# Mutating a nanobody against a glyoxalase-like domain

The target is a glyoxalase-like domain from Pseudomonadota: MAEVKDVLLKAVPILASTDIARTIDFYRSLGFKGHYFEDFSYGMAGWGEVELHFWKCEDKRIAESTSCYIRVSDINVLREALVQVLPELPEVKRTAWGTAELYILDPDGNLLKFGESLDDEEHHD

The starting nanobody, numbered sequentially along its chain, is: DVQLVESGGGLVQPGGSLRLSCAASESVDRIYFDAWYRQGPGEQRELVAVIPSDVMPLYADSVKGRFTISRDNAKNMVYLLMSNLRPEDTAVYYCNRGFDGPWGQGTQVTVSS

Folding the sequences together gives this model.
């Protein structure tokens, strides 16, 4: 029996793209599986539990103002993989609120924020 | 590996209806989409409908308003309800899950008076 608190299952961001084939190629180069449904002007990309969709939108301002936060289990493993494709990728950023983060712009300017929660070093002492 | 088995095809008159079923051998939370494709005589396989992760379905223009794709996660089933069938809908219909996977034998739909 489903309870009200459990009726929502997951969210799937649907990001704007001016050229979905190019967008899917980009996400595949990062390590996503991806598919461009050309007849529907629609794209899908997946990596484990993470799923992103793409809709055709000529207004570049939409993507340029959009971000998506993606939780990761190991930001350093991710960076080592991503730097092979993006050699100028900055070092992992440690935030004041206790995350280690990486930021990537896709070809249309959607901002991907990858974050891993850090253990509090105060517990170490 | 996931196995997909299609069923529910048959011979039907124009204007008729059929419901195709696709049984999947495994249900996991890494299902990105389920899709129905079809291949007519001497034609390339074409996409008919897609249902991404239990969200809004997408349809080829040639079937919009006549076909409905759905998924029953509890039964690990994907369906294609076809209404107002036309002779040009005659094809072998295949279901597909995600980005990869073997193609099954498909199920034949024949629309003929």

All structures and binding effects here are computed predictions, not measurements.

## CDR2 and its neighbours

Problem: What's the binding verdict on mutating the binder's proline 52 to tyrosine?

Solution: Unfavorable: weaker predicted binding. Pro52, in CDR2, rests against target Met44, and with tyrosine the nanobody cannot be placed reliably. The larger ring may not fit.

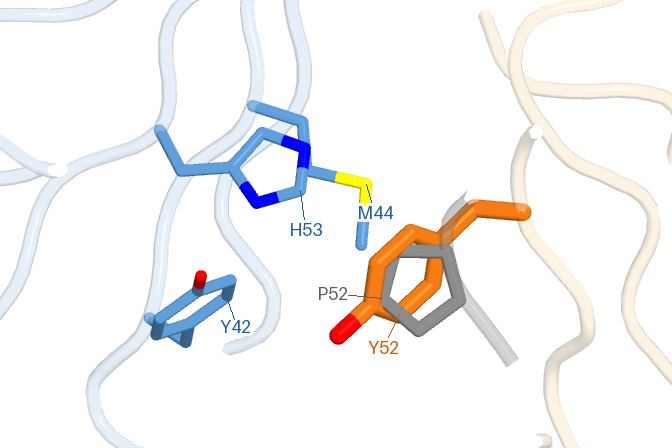
Proline 52 (gray) to tyrosine (orange), with target Tyr42, Met44 and His53 (blue). Throughout, dashed lines are the polar contacts of just the one model drawn; the description keeps to bonds found in a majority of the models.

Problem: Suppose leucine 58 changes to asparagine. Is that an upgrade?

Solution: No, a predicted downgrade. In CDR2, Leu58 contacts target Phe40 and Tyr42; asparagine loses Tyr42. A short polar group probably suits these rings poorly, and a new salt bridge between binder Asp100 and target Arg28 doesn't compensate.

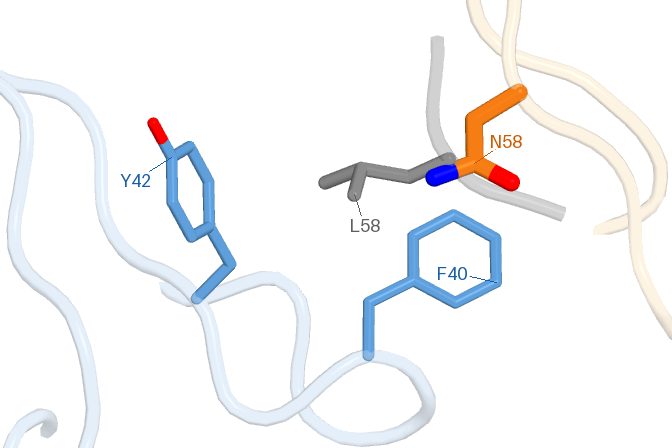
Leucine 58 to asparagine, with target Phe40 and Tyr42.

Problem: Assess whether phenylalanine 33 to isoleucine damages binding.

Solution: It does; modelled binding suffers badly. Phe33, in CDR1, lies against target Phe37 and Met44, and the isoleucine design finds no dependable placement. Hydrophobicity alone seems insufficient.

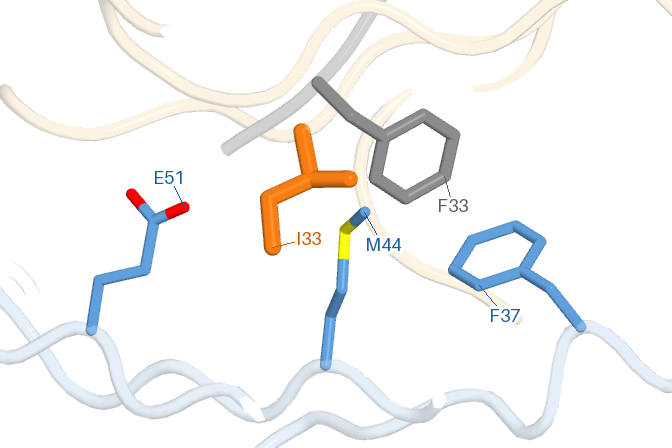
Phenylalanine 33 to isoleucine, with target Phe37, Met44 and Glu51.

Problem: What's the verdict on phenylalanine 99 to valine?

Solution: Indifferent: no real change is predicted. This CDR3 ring covers target Lys33, Gly34, His35, Met44 and Ala45. Valine keeps only Lys33 and Gly34, while binder Tyr32 gains contact with target Lys33, perhaps offsetting the loss.

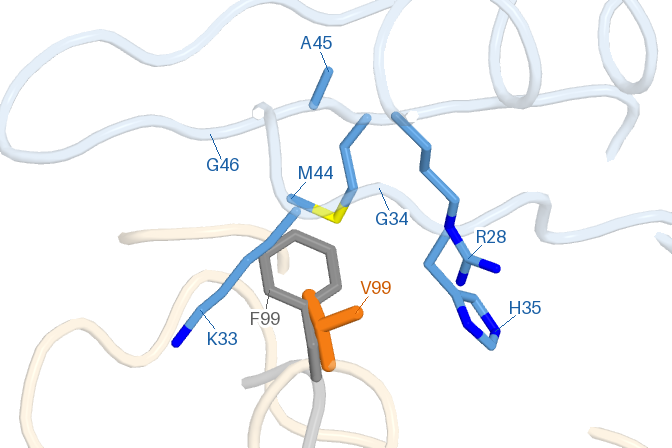
Phenylalanine 99 to valine, with target Lys33, Gly34, His35, Met44 and Ala45.

Problem: Would phenylalanine 33 to arginine be an upgrade?

Solution: No, a steep predicted downgrade. No trustworthy binding geometry emerges, plausibly because a charge replaces the ring against the target's nonpolar Phe37 and Met44.

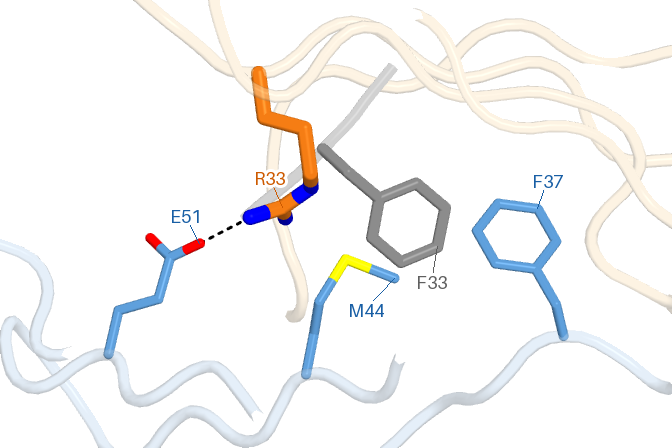
Phenylalanine 33 to arginine, with target Phe37, Met44 and Glu51.

Problem: Assess whether phenylalanine 33 to leucine damages binding.

Solution: It does; computed binding suffers, though less than with isoleucine. Placement is again uncertain. Leucine may only partly mimic a flat ring against target Phe37 and Met44.

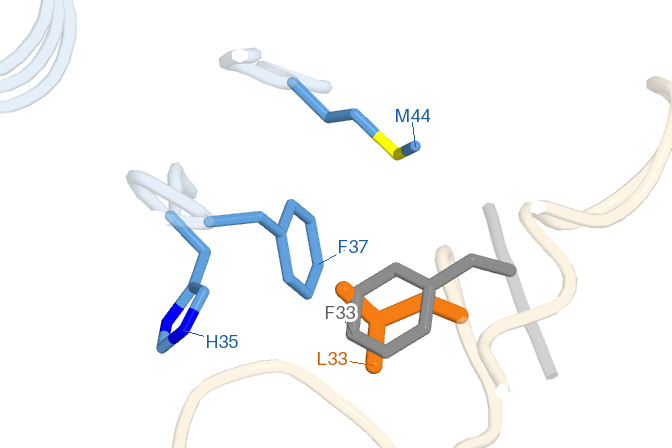
Phenylalanine 33 to leucine, with target His35, Phe37 and Met44.

## Around target Glu51 and Phe40

Problem: What's the verdict on serine 53 to glutamate?

Solution: Indifferent: predicted binding hardly moves. This CDR2 serine's hydrogen bond to target Glu51 disappears, glutamate finds no lasting partner, and binder Asp54 now sits near that same negative residue. The contacts don't explain why this is tolerated.

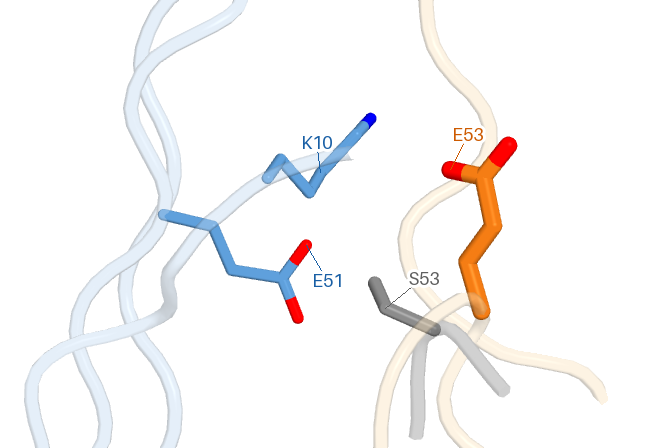
Serine 53 to glutamate, with target Lys10 and Glu51.

Problem: Suppose leucine 58 changes to glutamine. Is that an upgrade?

Solution: No, a modelled downgrade. Like asparagine, glutamine keeps target Phe40 but loses Tyr42. Extra length doesn't rescue the amide, suggesting that polarity is the trouble.

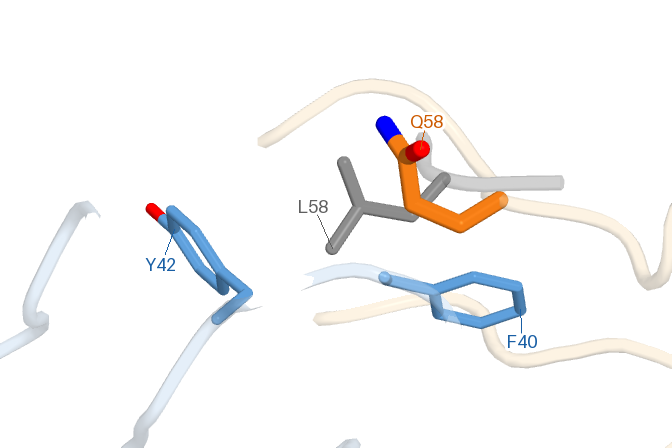
Leucine 58 to glutamine, with target Phe40 and Tyr42.

Problem: Assess whether tyrosine 59 to phenylalanine damages binding.

Solution: It doesn't; predicted binding is stable. Either ring at this CDR2 position only grazes target Phe40, so the hydroxyl appears dispensable.

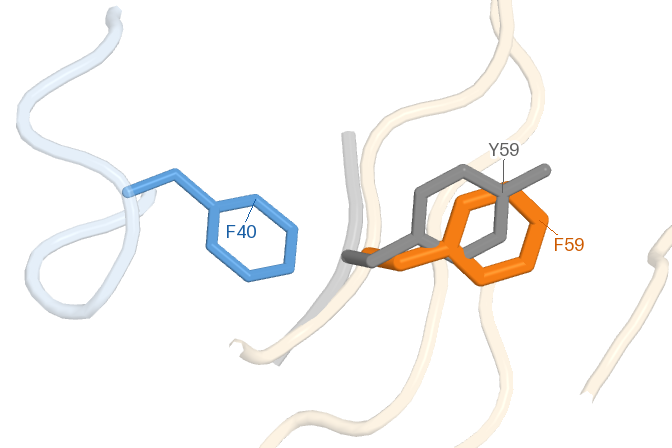
Tyrosine 59 to phenylalanine, with target Phe40.

## Across the binding loops

Problem: What's the verdict on arginine 30 to tyrosine?

Solution: Indifferent: computed binding is similar. Arg30, in CDR1, touches target Gly48. Tyrosine also reaches Glu49 in that target loop, apparently to little effect.

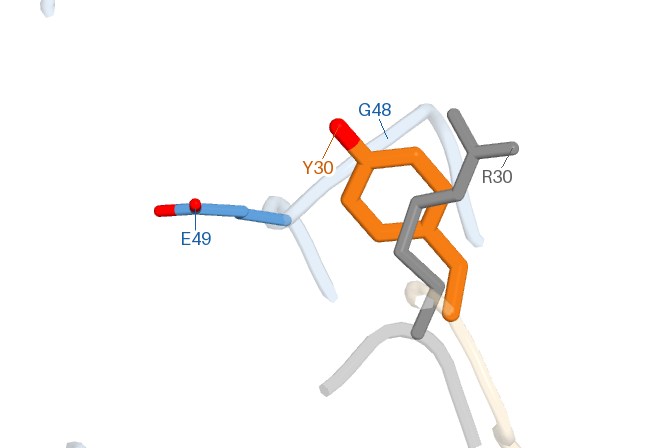
Arginine 30 to tyrosine, with target Gly48 and Glu49.

Problem: Would phenylalanine 99 to arginine be an upgrade?

Solution: No, the prediction is more of a wash. Arginine gives up the ring's broad footprint and holds nothing consistently. However, binder Asp29 forms a salt bridge with target Lys33, which binder Tyr32 also contacts, possibly compensating.

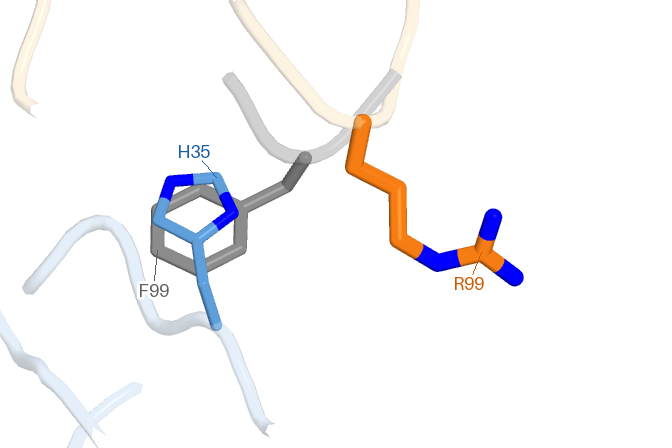
Phenylalanine 99 to arginine, with target His35 and the old binder overlaid on the new pose.

Problem: Assess whether phenylalanine 33 to methionine damages binding.

Solution: It does; binding is expected to suffer, and the complex is too uncertain to read. A flexible chain presumably cannot match the ring's fit against target Phe37 and Met44.

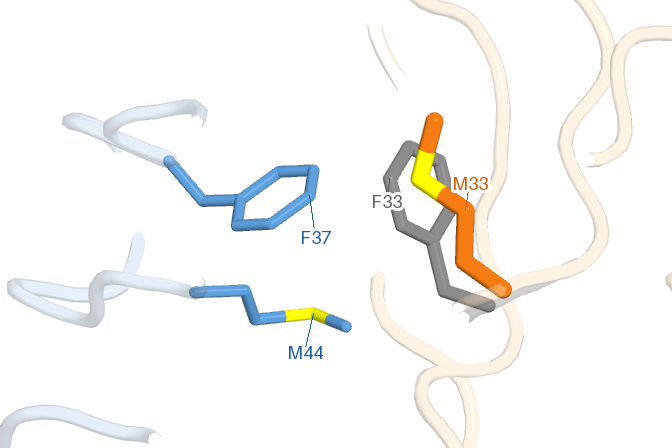
Phenylalanine 33 to methionine, with target Phe37 and Met44.

Problem: What's the verdict on leucine 58 to methionine?

Solution: Favorable: stronger predicted binding, so this design replaces the starting nanobody as the current lead. Unlike the amides, methionine retains both target Phe40 and Tyr42, and its pliable, sulfur-containing chain may fit them better than leucine. Elsewhere, binder Val55 meets target His53, although binder Asp54 approaches the like-charged target Glu51.

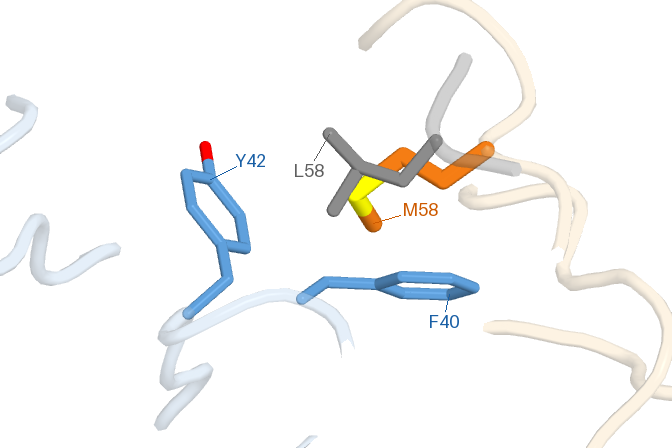
Leucine 58 to methionine, with target Phe40 and Tyr42.

## The CDR1 side

Problem: Suppose the current lead, carrying Met58, changes tyrosine 32 to leucine. Is that an upgrade?

Solution: No, a predicted downgrade. Tyr32 contacts target Gly46 and Glu51 and hydrogen-bonds to the backbone of target Gly48. Leucine touches target Met44, Ala45 and Glu51 but cannot make that bond. Binder Phe99 also loses target Met44 and Ala45.

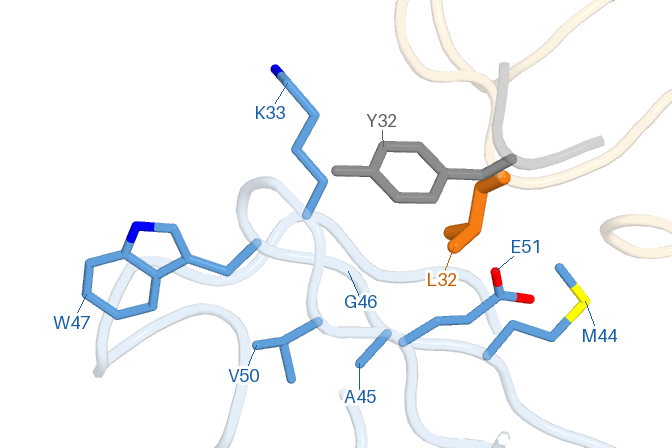
Tyrosine 32 to leucine, with target Met44, Ala45, Gly46 and Glu51.

Problem: Assess whether tyrosine 32 to isoleucine damages binding.

Solution: It does; modelled binding suffers severely. Isoleucine sits against target Met44, Ala45 and Gly46, losing both the Gly48 hydrogen bond and the Glu51 contact. That additional loss, or branching near the backbone, may explain why it fares worse than leucine.

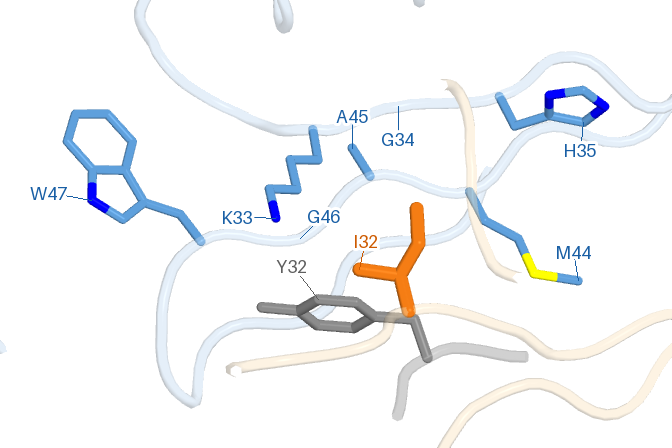
Tyrosine 32 to isoleucine, with target Met44, Ala45 and Gly46.

Problem: What's the verdict on arginine 30 to phenylalanine?

Solution: Indifferent: no real change is expected. In the current lead, Arg30 forms a salt bridge with target Glu51 but lies near the positive target Lys10. Phenylalanine instead leans on target Gly48 and Glu49. Binder Tyr32 gains a hydrogen bond to target Trp47's backbone, while binder Asp54 loses both its attraction to Lys10 and its repulsion from Glu51. These trades may cancel.

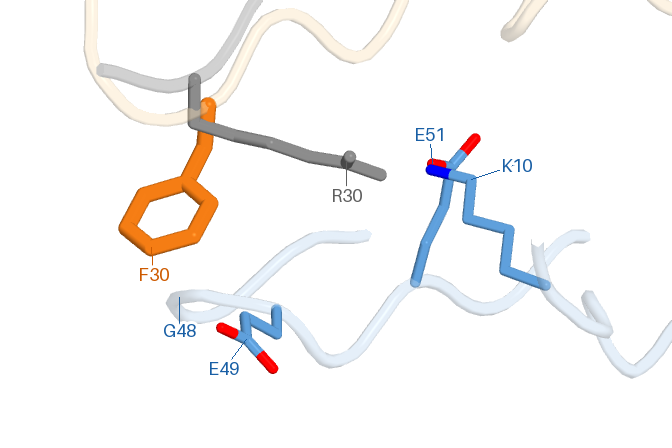
Arginine 30 to phenylalanine, with target Lys10, Gly48, Glu49 and Glu51.

## The middle of CDR2

Problem: Would methionine 56 to phenylalanine be an upgrade?

Solution: No, a computed wash. Neither side chain engages the target consistently, and a new contact between binder Pro52 and target His53 brings no evident benefit.

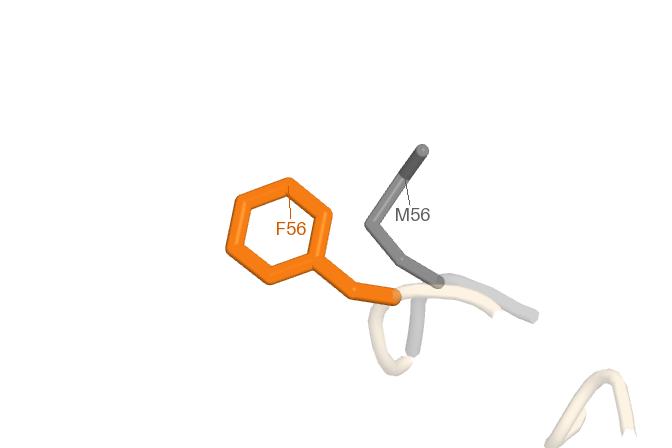
Methionine 56 to phenylalanine, with no target residue near enough to draw.

Problem: Assess whether aspartate 54 to serine damages binding.

Solution: It doesn't; predicted binding improves, and this design becomes the current lead. Asp54 touches target Val12 and forms a salt bridge with target Lys10, but sits near the negative target Glu51. Serine gives up those contacts and hydrogen-bonds to Glu51. Turning repulsion into a bond probably outweighs the lost bridge.

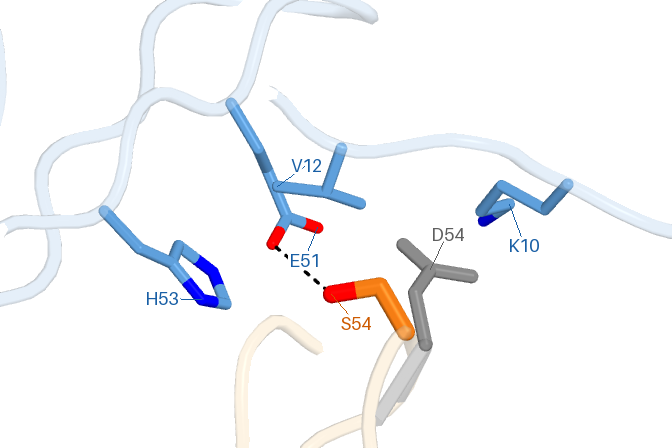
Aspartate 54 to serine, with target Lys10, Val12, Glu51 and His53.

## The whole interface

The best design combines leucine 58 to methionine with aspartate 54 to serine: DVQLVESGGGLVQPGGSLRLSCAASESVDRIYFDAWYRQGPGEQRELVAVIPSSVMPMYADSVKGRFTISRDNAKNMVYLLMSNLRPEDTAVYYCNRGFDGPWGQGTQVTVSS

It is predicted to bind far better than the starting nanobody, with moderate confidence in the modelled interface.

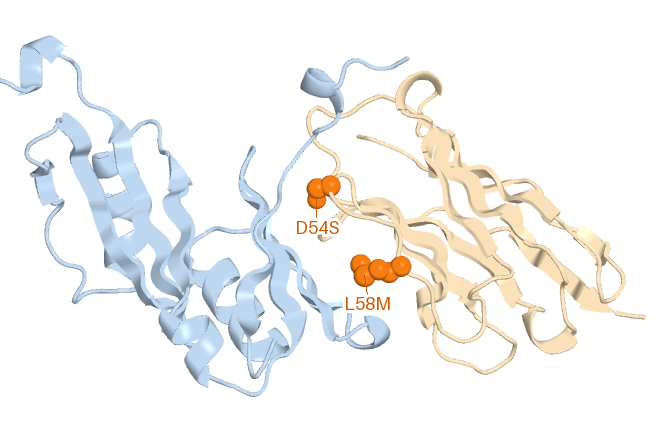
The final complex, with the target pale blue, the binder pale orange, and binder Ser54 and Met58 as orange spheres.

The predictions favor a nonpolar surface over target Phe37, Phe40, Tyr42 and Met44. On the binder, that means phenylalanine at 33, where every replacement tried does worse; proline over tyrosine at 52; and methionine at 58, ahead of leucine, with amides to be avoided. Binder Leu47 and Val50 also cover this patch but are untested.

Near target Gly48 and Glu51, they favor neutral hydrogen-bond donors on the binder: tyrosine over branched aliphatic residues at 32, and serine over negatively charged aspartate at 54. Binder positions 30, 53, 56, 59 and even the broadly contacting 99 tolerate the mutations tried, so the rings to protect are Tyr32 and Phe33.